Researcher: The binder covers a patch of helices, strands and loops on coatomer subunit zeta from Streptophytina, where hydrophobic side chains lie beside acidic ones.

The target sequence, possibly one domain of the protein, is MILCVLFTNRAGNVLLERFHGLPAEERLHWRSFLVKLTAENLKTARDDEVFVASHKSVFIVYTVIGDICIFAVGKEVYDELALMEVLNAVTSSVKEVCRKDPSERLFLEKYGKVCLCLDEIISQGALEHTDKDRIRRLTRLKPLAE

The starting minibinder, 94 residues long, is DILNKWKVHPTSLLKILIQIIRKFRRIVSSKEKLRELRAKLNKLYKKFSGLTPEDLTEENKKEFISLLIEFGFSEEQAEEIYEEVKEAMKKKLQ

Computed backbone of the complex, before any changes:
Amino acid sequence: MILCVLFTNRAGNVLLERFHGLPAEERLHWRSFLVKLTAENLKTARDDEVFVASHKSVFIVYTVIGDICIFAVGKEVYDELALMEVLNAVTSSVKEVCRKDPSERLFLEKYGKVCLCLDEIISQGALEHTDKDRIRRLTRLKPLAE
Amino acid sequence: DILNKWKVHPTSLLKILIQIIRKFRRIVSSKEKLRELRAKLNKLYKKFSGLTPEDLTEENKKEFISLLIEFGFSEEQAEEIYEEVKEAMKKKLQ
Repeated sequence: MILCVLFTNRAGNVLLERFHGLPAEERLHWRSFLVKLTAENLKTARDDEVFVASHKSVFIVYTVIGDICIFAVGKEVYDELALMEVLNAVTSSVKEVCRKDPSERLFLEKYGKVCLCLDEIISQGALEHTDKDRIRRLTRLKPLAE
Repeated sequence: DILNKWKVHPTSLLKILIQIIRKFRRIVSSKEKLRELRAKLNKLYKKFSGLTPEDLTEENKKEFISLLIEFGFSEEQAEEIYEEVKEAMKKKLQ
């Protein structure tokens, strides 16, 4: 199961989160942990550098694209290799929606499309779609105007 | 260090394994075969992670080559990819 997908800026402020199969206290723990990980490990990271870590049966993959840090946390079948595929699908979608490496402002401007793509890629804690053409069709949807 | 109890994994080898999966996906559309390949590659990853090139045995090499041949790679392709794996392991698994 994919337990968590988290997006932050480089300062560790949460921009977008998805949790699956976690009670409220565990969601708070993961949010706090991943925010600290941003501060310690991603300050000096080069763009598009990928990191992988594990503890017991839990796996974390994370990267930075532009101003956006992206984390995926999984267990069981979502090991190092499967989570890297999840991260690649998510990062590719964000880059496609933004058409370049995102600033925080651009990410928030495209927030609606990013959410649509993320929910197509990951459904109920499972990787559903990695098909680039399907994700691209979704990124052409116009977000609702205010 | 926030990750002091965590095992940090080098990504050089994982990147090669991802490329193997991408090449296979272009040839075969079966999701079941892709899952099988991914599971077997992850088992190899776990076995090879933390080793140096000097730690690799002929049995390790035969296992890797046989897996790729099972999934439709030629012996020559599998040997070339195995050399890339060894090179990735030399980069201190950065």

How do they fit together?

Modeller: The binder's opening loop lays I2, L3 and W6 around target F33, while its K7 and H9 form backbone hydrogen bonds with a target strand at S54 and V52. Two binder helices cover target D79 to E85. These structures, like every gain or loss we discuss, are computational estimates, not measurements. Each step is compared with the parent sequence, the best design so far.

Researcher: What do K7L and Y45L do?

Modeller: They are predicted to weaken binding greatly. In the parent sequence, loop residue K7 bonds to target S54 through its backbone, and Y45 in the second helix rests against target E80. The variant cannot be placed reliably, so the cause is unclear.

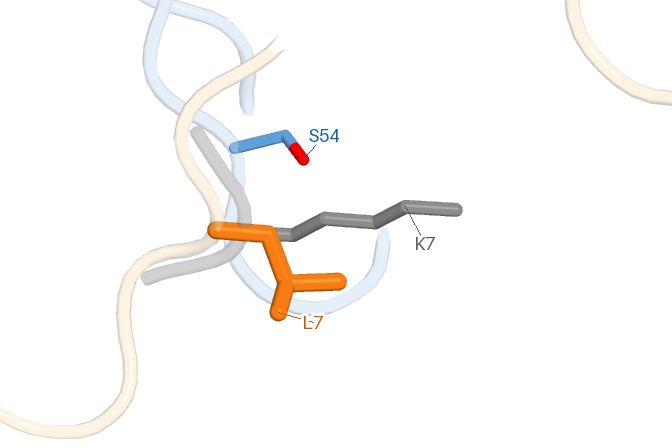
K7L beside target S54, with the old side chain gray, the new one orange and target residues blue. Only one of the repeated predictions is pictured each time, with dashes for its possible hydrogen bonds; the text follows the consensus of the predictions, so the two can differ.

Researcher: And I21M with L41R, one in each helix?

Modeller: That pair ranks far lower. I21 only grazes target E85, as L41 does target L81, and the variant has no dependable bound structure. A charge beside that target leucine may be unwelcome.

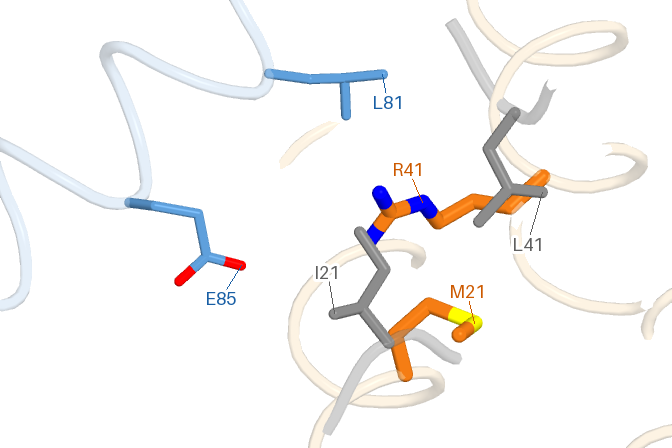
L41R and I21M with target L81 and E85.

Researcher: How about H9R and K46R?

Modeller: Predicted affinity rises sharply, and this becomes the parent sequence. R9 keeps the histidine's hydrogen bonds to target V52 and S54 and adds a salt bridge to E80. In the second helix, where K46 hardly reaches the target, R46 also pairs with E80 and lies against F59. Long, positive side chains seem to suit this acidic spot, though the two swaps cannot be credited separately.

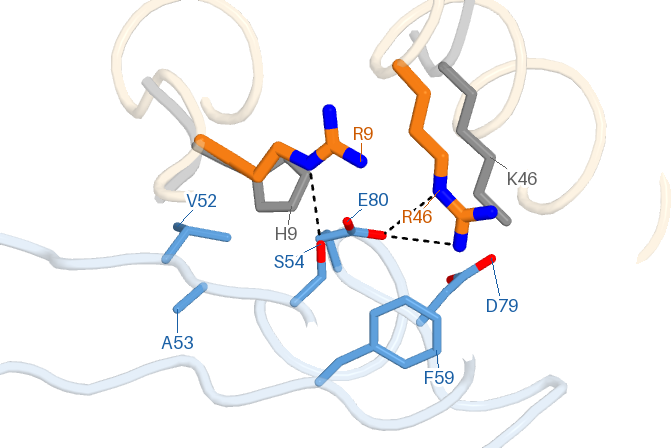
H9R and K46R with target V52, A53, S54, F59, D79 and E80.

Researcher: What comes of L14M with Y45G?

Modeller: It is predicted to bind far worse. In the first helix, M14 retains the leucine's contacts with target E80, L81 and M84 and adds V52, but G45 loses the tyrosine's packing against E80. Glycine may also loosen the second helix.

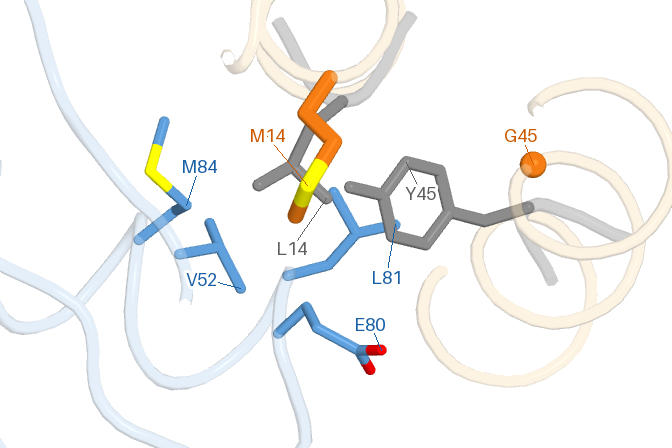
L14M and Y45G with target V52, E80, L81 and M84.

Researcher: And K7Y with L41N?

Modeller: This step ranks much lower. No trustworthy pose shows what becomes of K7's backbone bond to target S54 or L41's light touch on target L81, so contacts cannot explain it.

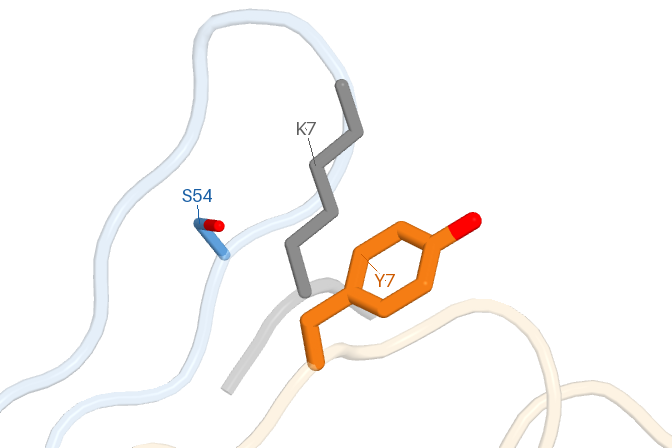
K7Y beside target S54.

Researcher: What about I2Y and R46E?

Modeller: Predicted affinity falls steeply, and the binder's placement is uncertain. I2 normally nestles against target F33, K36, L37 and E40, where tyrosine may fit poorly. Glutamate at binder position 46 would probably repel target E80, the arginine's former partner.

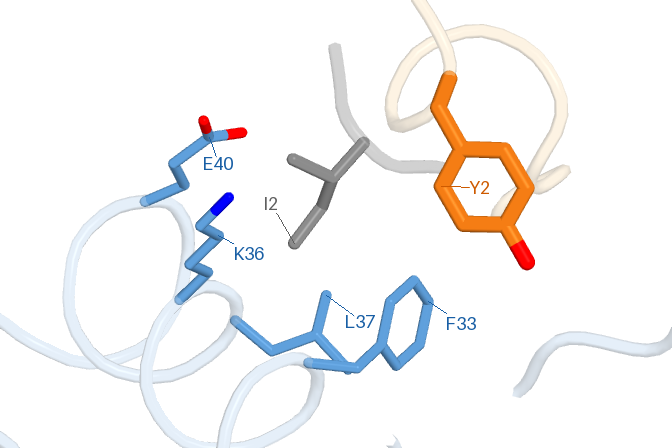
I2Y, with the variant laid onto the earlier design's pose, near target F33, K36, L37 and E40.

Researcher: How do V8A and R38H fare?

Modeller: They are predicted to weaken binding substantially. Loop position 8 makes little contact either way. In the second helix, H38 still meets target L81 and A82 but lacks the arginine's salt bridge to E85, a plausible source of the loss.

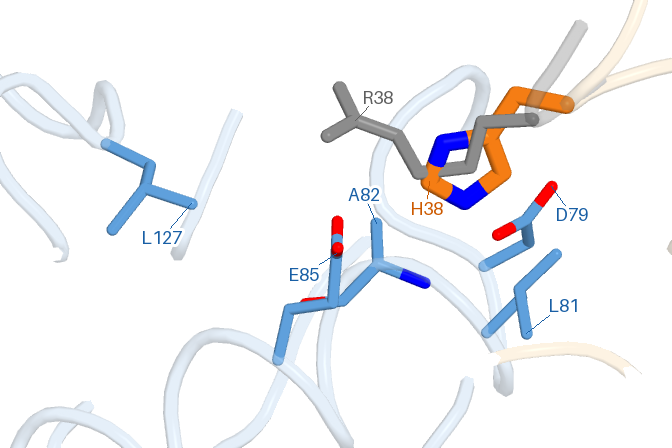
R38H with target D79, L81, A82, E85 and L127.

Researcher: What happens with T11G and I21M, both in the first helix?

Modeller: The design ranks higher, and both swaps join the parent sequence. G11 gives up threonine's packing and hydrogen bond at target V50, and M21 touches target L81 more lightly than isoleucine does. Elsewhere, binder K15 gains a hydrogen bond to the target's D48 backbone, while binder L14 and L41 gain contacts with target V61 and L81, respectively. The benefit may come from the helices settling differently.

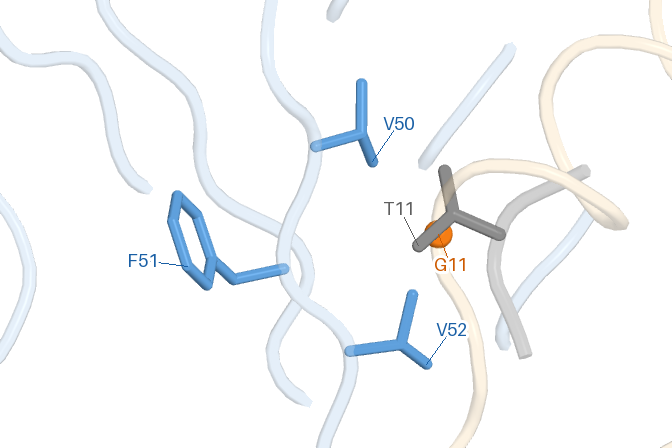
T11G with target V50, F51 and V52.

Researcher: And K7R with I20A?

Modeller: That is predicted to bind worse. R7 preserves the backbone bond to target S54, and position 20 in the first helix has no lasting target contact before or after. Binder I2 slips off target K36 and L37, but the swapped sites offer no explanation.

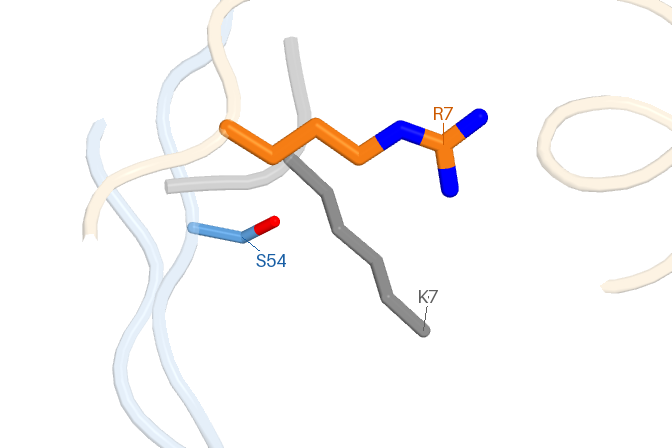
K7R next to target S54.

Researcher: Suppose K7R comes with I18V instead?

Modeller: Predicted affinity falls. The bond to target S54 survives, while position 18 in the first helix keeps target M84 and E85 but trades L81 for N88. Valine may be too short to cover the hydrophobic patch as well.

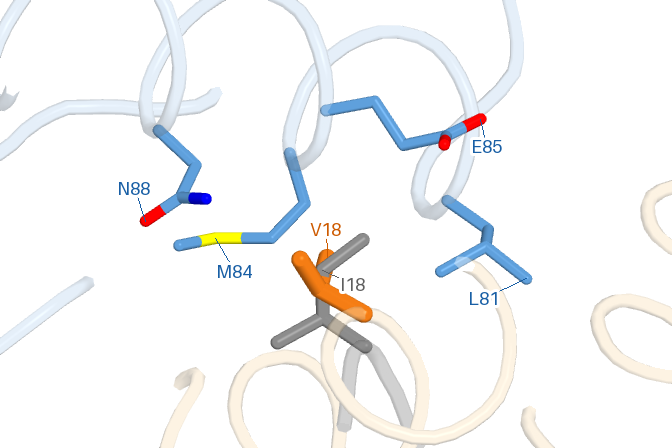
I18V with target L81, M84, E85 and N88.

Researcher: What do I2D and L14W give?

Modeller: A design that ranks far lower. D2 loses all of isoleucine's packing, perhaps because an acid is ill suited to target F33, L37 and E40. W14 keeps target M84 but leaves V61, E80 and L81 for D48, V50 and N88. Its bulk may displace the binder, whose R9 also loses its hydrogen bond to target S54.

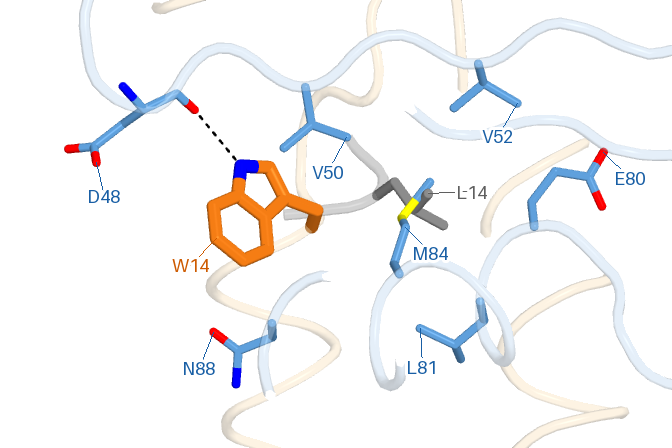
L14W with target D48, V50, V52, E80, L81, M84 and N88.

Researcher: And V8E with L17I?

Modeller: They are predicted to weaken binding. Both sites gain contact: E8 hydrogen-bonds to target N41, and I17 in the first helix sits more firmly on target L81. However, binder I2 loses target K36 and L37, and binder L3 loses target A53, which may outweigh those gains.

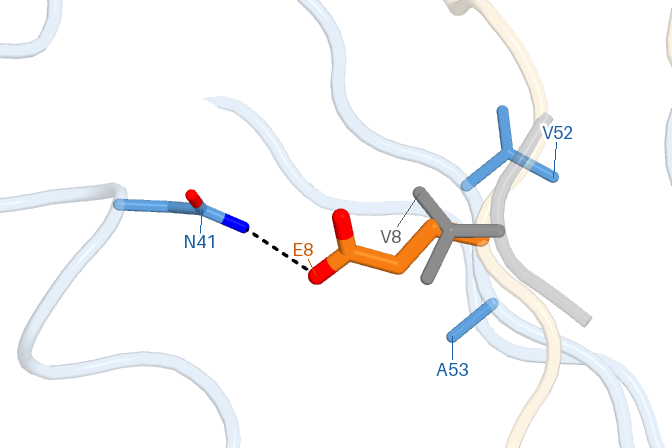
V8E with target N41, V52 and A53.

Researcher: How does K7R do alongside K31P?

Modeller: It ranks lower. R7 still bonds to target S54, while P31 drops a faint contact with target E128 and could disturb the second helix. Every pairing with K7R has lost ground, which casts suspicion on it without isolating it.

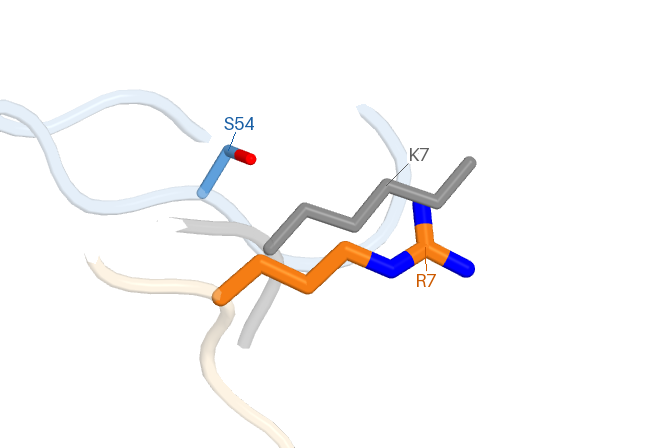
K7R and target S54.

Researcher: What about K5E and W6D in the loop?

Modeller: The variant is predicted to bind worse. W6 spreads across target W30, F33, A53, S54, H55, V58 and I60, whereas D6 reaches only F33, S54 and H55. E5 stays by target H55 and bonds to the K56 backbone. New hydrogen bonds apparently do not make up for the large aromatic ring.

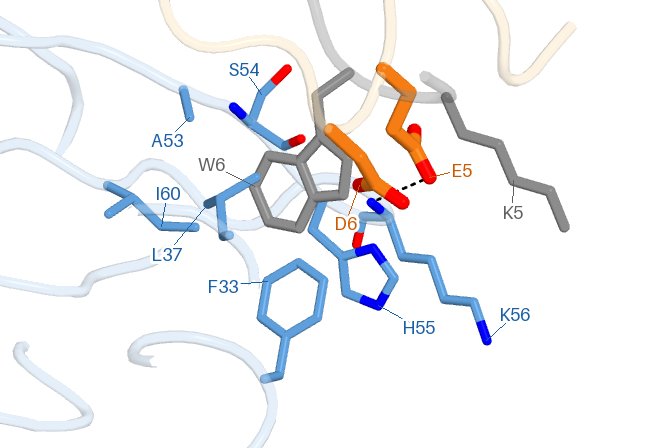
W6D and K5E with target F33, L37, A53, S54, H55, K56 and I60.

Researcher: And N42K with R46K, in the second helix?

Modeller: Predicted affinity falls. K42 forms a salt bridge with target D79 but sacrifices asparagine's hydrogen bonds to D79, E80 and the backbone of E80 and L81. K46 loses the arginine's hold on target F59, D79 and E80. Positive charge alone seems insufficient here.

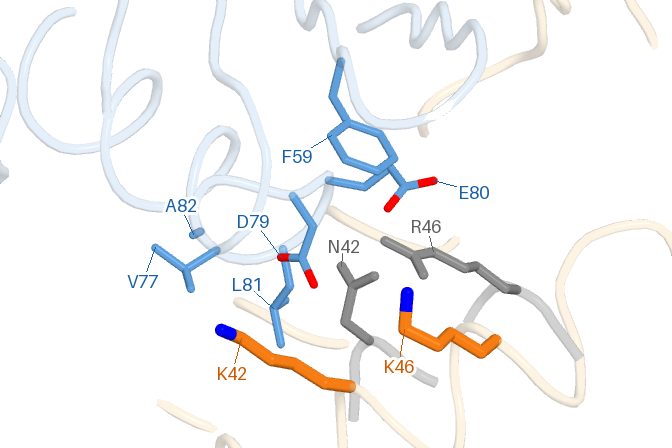
N42K and R46K with target F59, V77, D79, E80, L81 and A82.

Researcher: Where do V8F and Y45N land?

Modeller: They rank far lower. F8 gains packing against target L37 and A53, but N45 merely brushes target E80, where tyrosine covers both V52 and E80. All the replacements of Y45 accompany large losses, suggesting that its ring matters, though each has a partner swap.

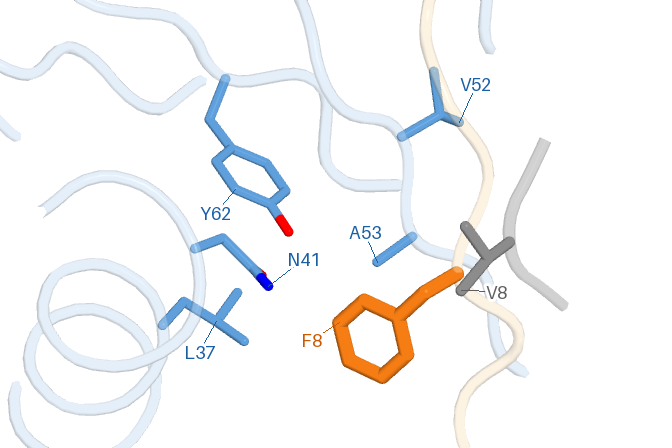
V8F with target L37, N41, V52, A53 and Y62.

Researcher: What is the effect of I2T with R9D?

Modeller: The pair is predicted to weaken binding severely. T2 no longer holds the target helix around F33. D9 loses the bonds to target V52, S54 and E80 and only skims V50, consistent with repulsion from E80.

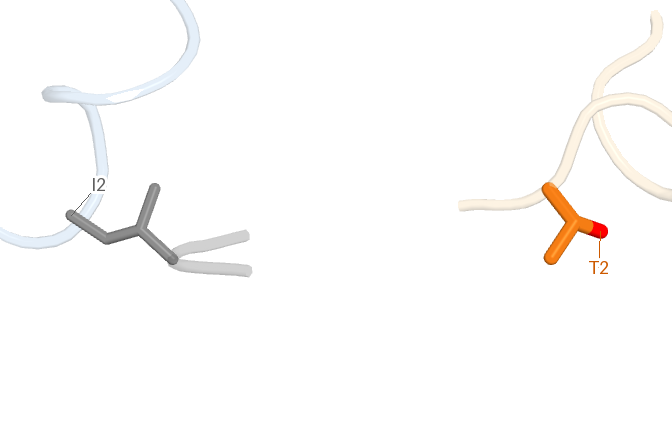
I2T, with the old binder laid onto the new pose and no target residue close enough to draw.

Researcher: And R9K with its loop neighbour P10A?

Modeller: That is predicted to bind worse. K9 keeps the backbone bond to target V52, but not the packing there or the links to S54 and E80. Lysine lacks arginine's broad hydrogen-bonding head, which may be needed to span them. Position 10 stays marginal, shifting from target V52 to V50 and F51.

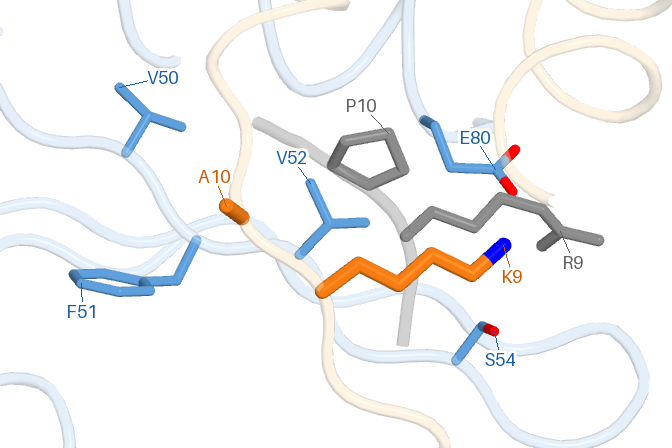
R9K and P10A with target V50, F51, V52, S54 and E80.

Researcher: What about R9H and G11T, which restore starting residues?

Modeller: Predicted affinity falls a long way. H9 holds target V52 but lacks the arginine's bonds to S54 and E80. T11 packs against target V50 and V52 and bonds to the V50 backbone, apparently without compensating. This supports R9 and G11 as a pair.

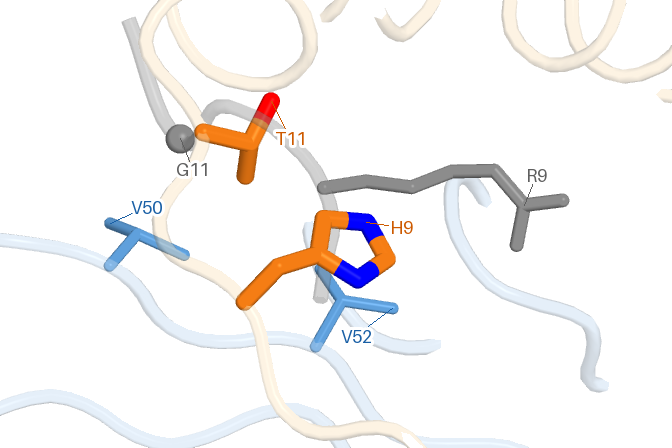
R9H and G11T, with the old binder laid onto the new pose, near target V50 and V52.

Researcher: Which design ranks highest overall?

Modeller: The one carrying H9R, T11G, I21M and K46R. It is predicted to bind far better than the start, with a confidently modelled interface.

Its sequence is DILNKWKVRPGSLLKILIQIMRKFRRIVSSKEKLRELRAKLNKLYRKFSGLTPEDLTEENKKEFISLLIEFGFSEEQAEEIYEEVKEAMKKKLQ

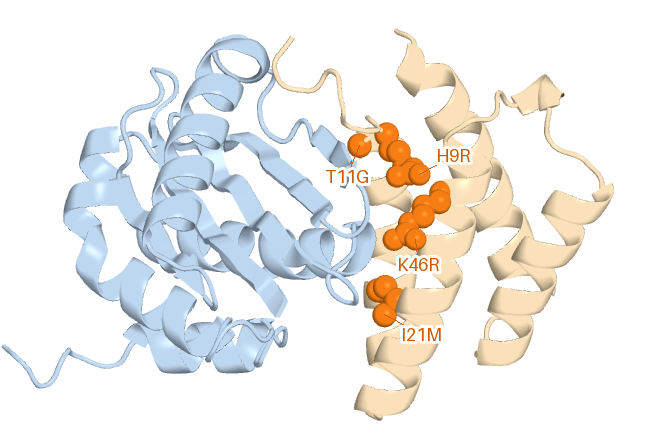
The whole final complex, with the target pale blue, the binder pale orange and side chains that differ from the start as orange spheres.

Researcher: So what does this target want from a binder?

Modeller: Because the swaps come in pairs, preferences at single positions are inferences. In the binder's loop, the predictions favor hydrophobic I2 and L3 and a large aromatic W6 around target F33, with backbone pairing from positions 7 and 9 to the target strand. In the first helix, they favor glycine at 11 together with methionine at 21, and aliphatic L14 and I18 over target L81 and M84.

The target's acidic D79, E80 and E85 are best met by binder arginines at 9, 38 and 46, supported by N42's hydrogen bonds and Y45's ring. The predictions argue against acids at binder positions 2, 6, 9 and 46, lysine in place of R9 or R46, tryptophan at 14, polar residues at 41, and the tested replacements of K7 and Y45.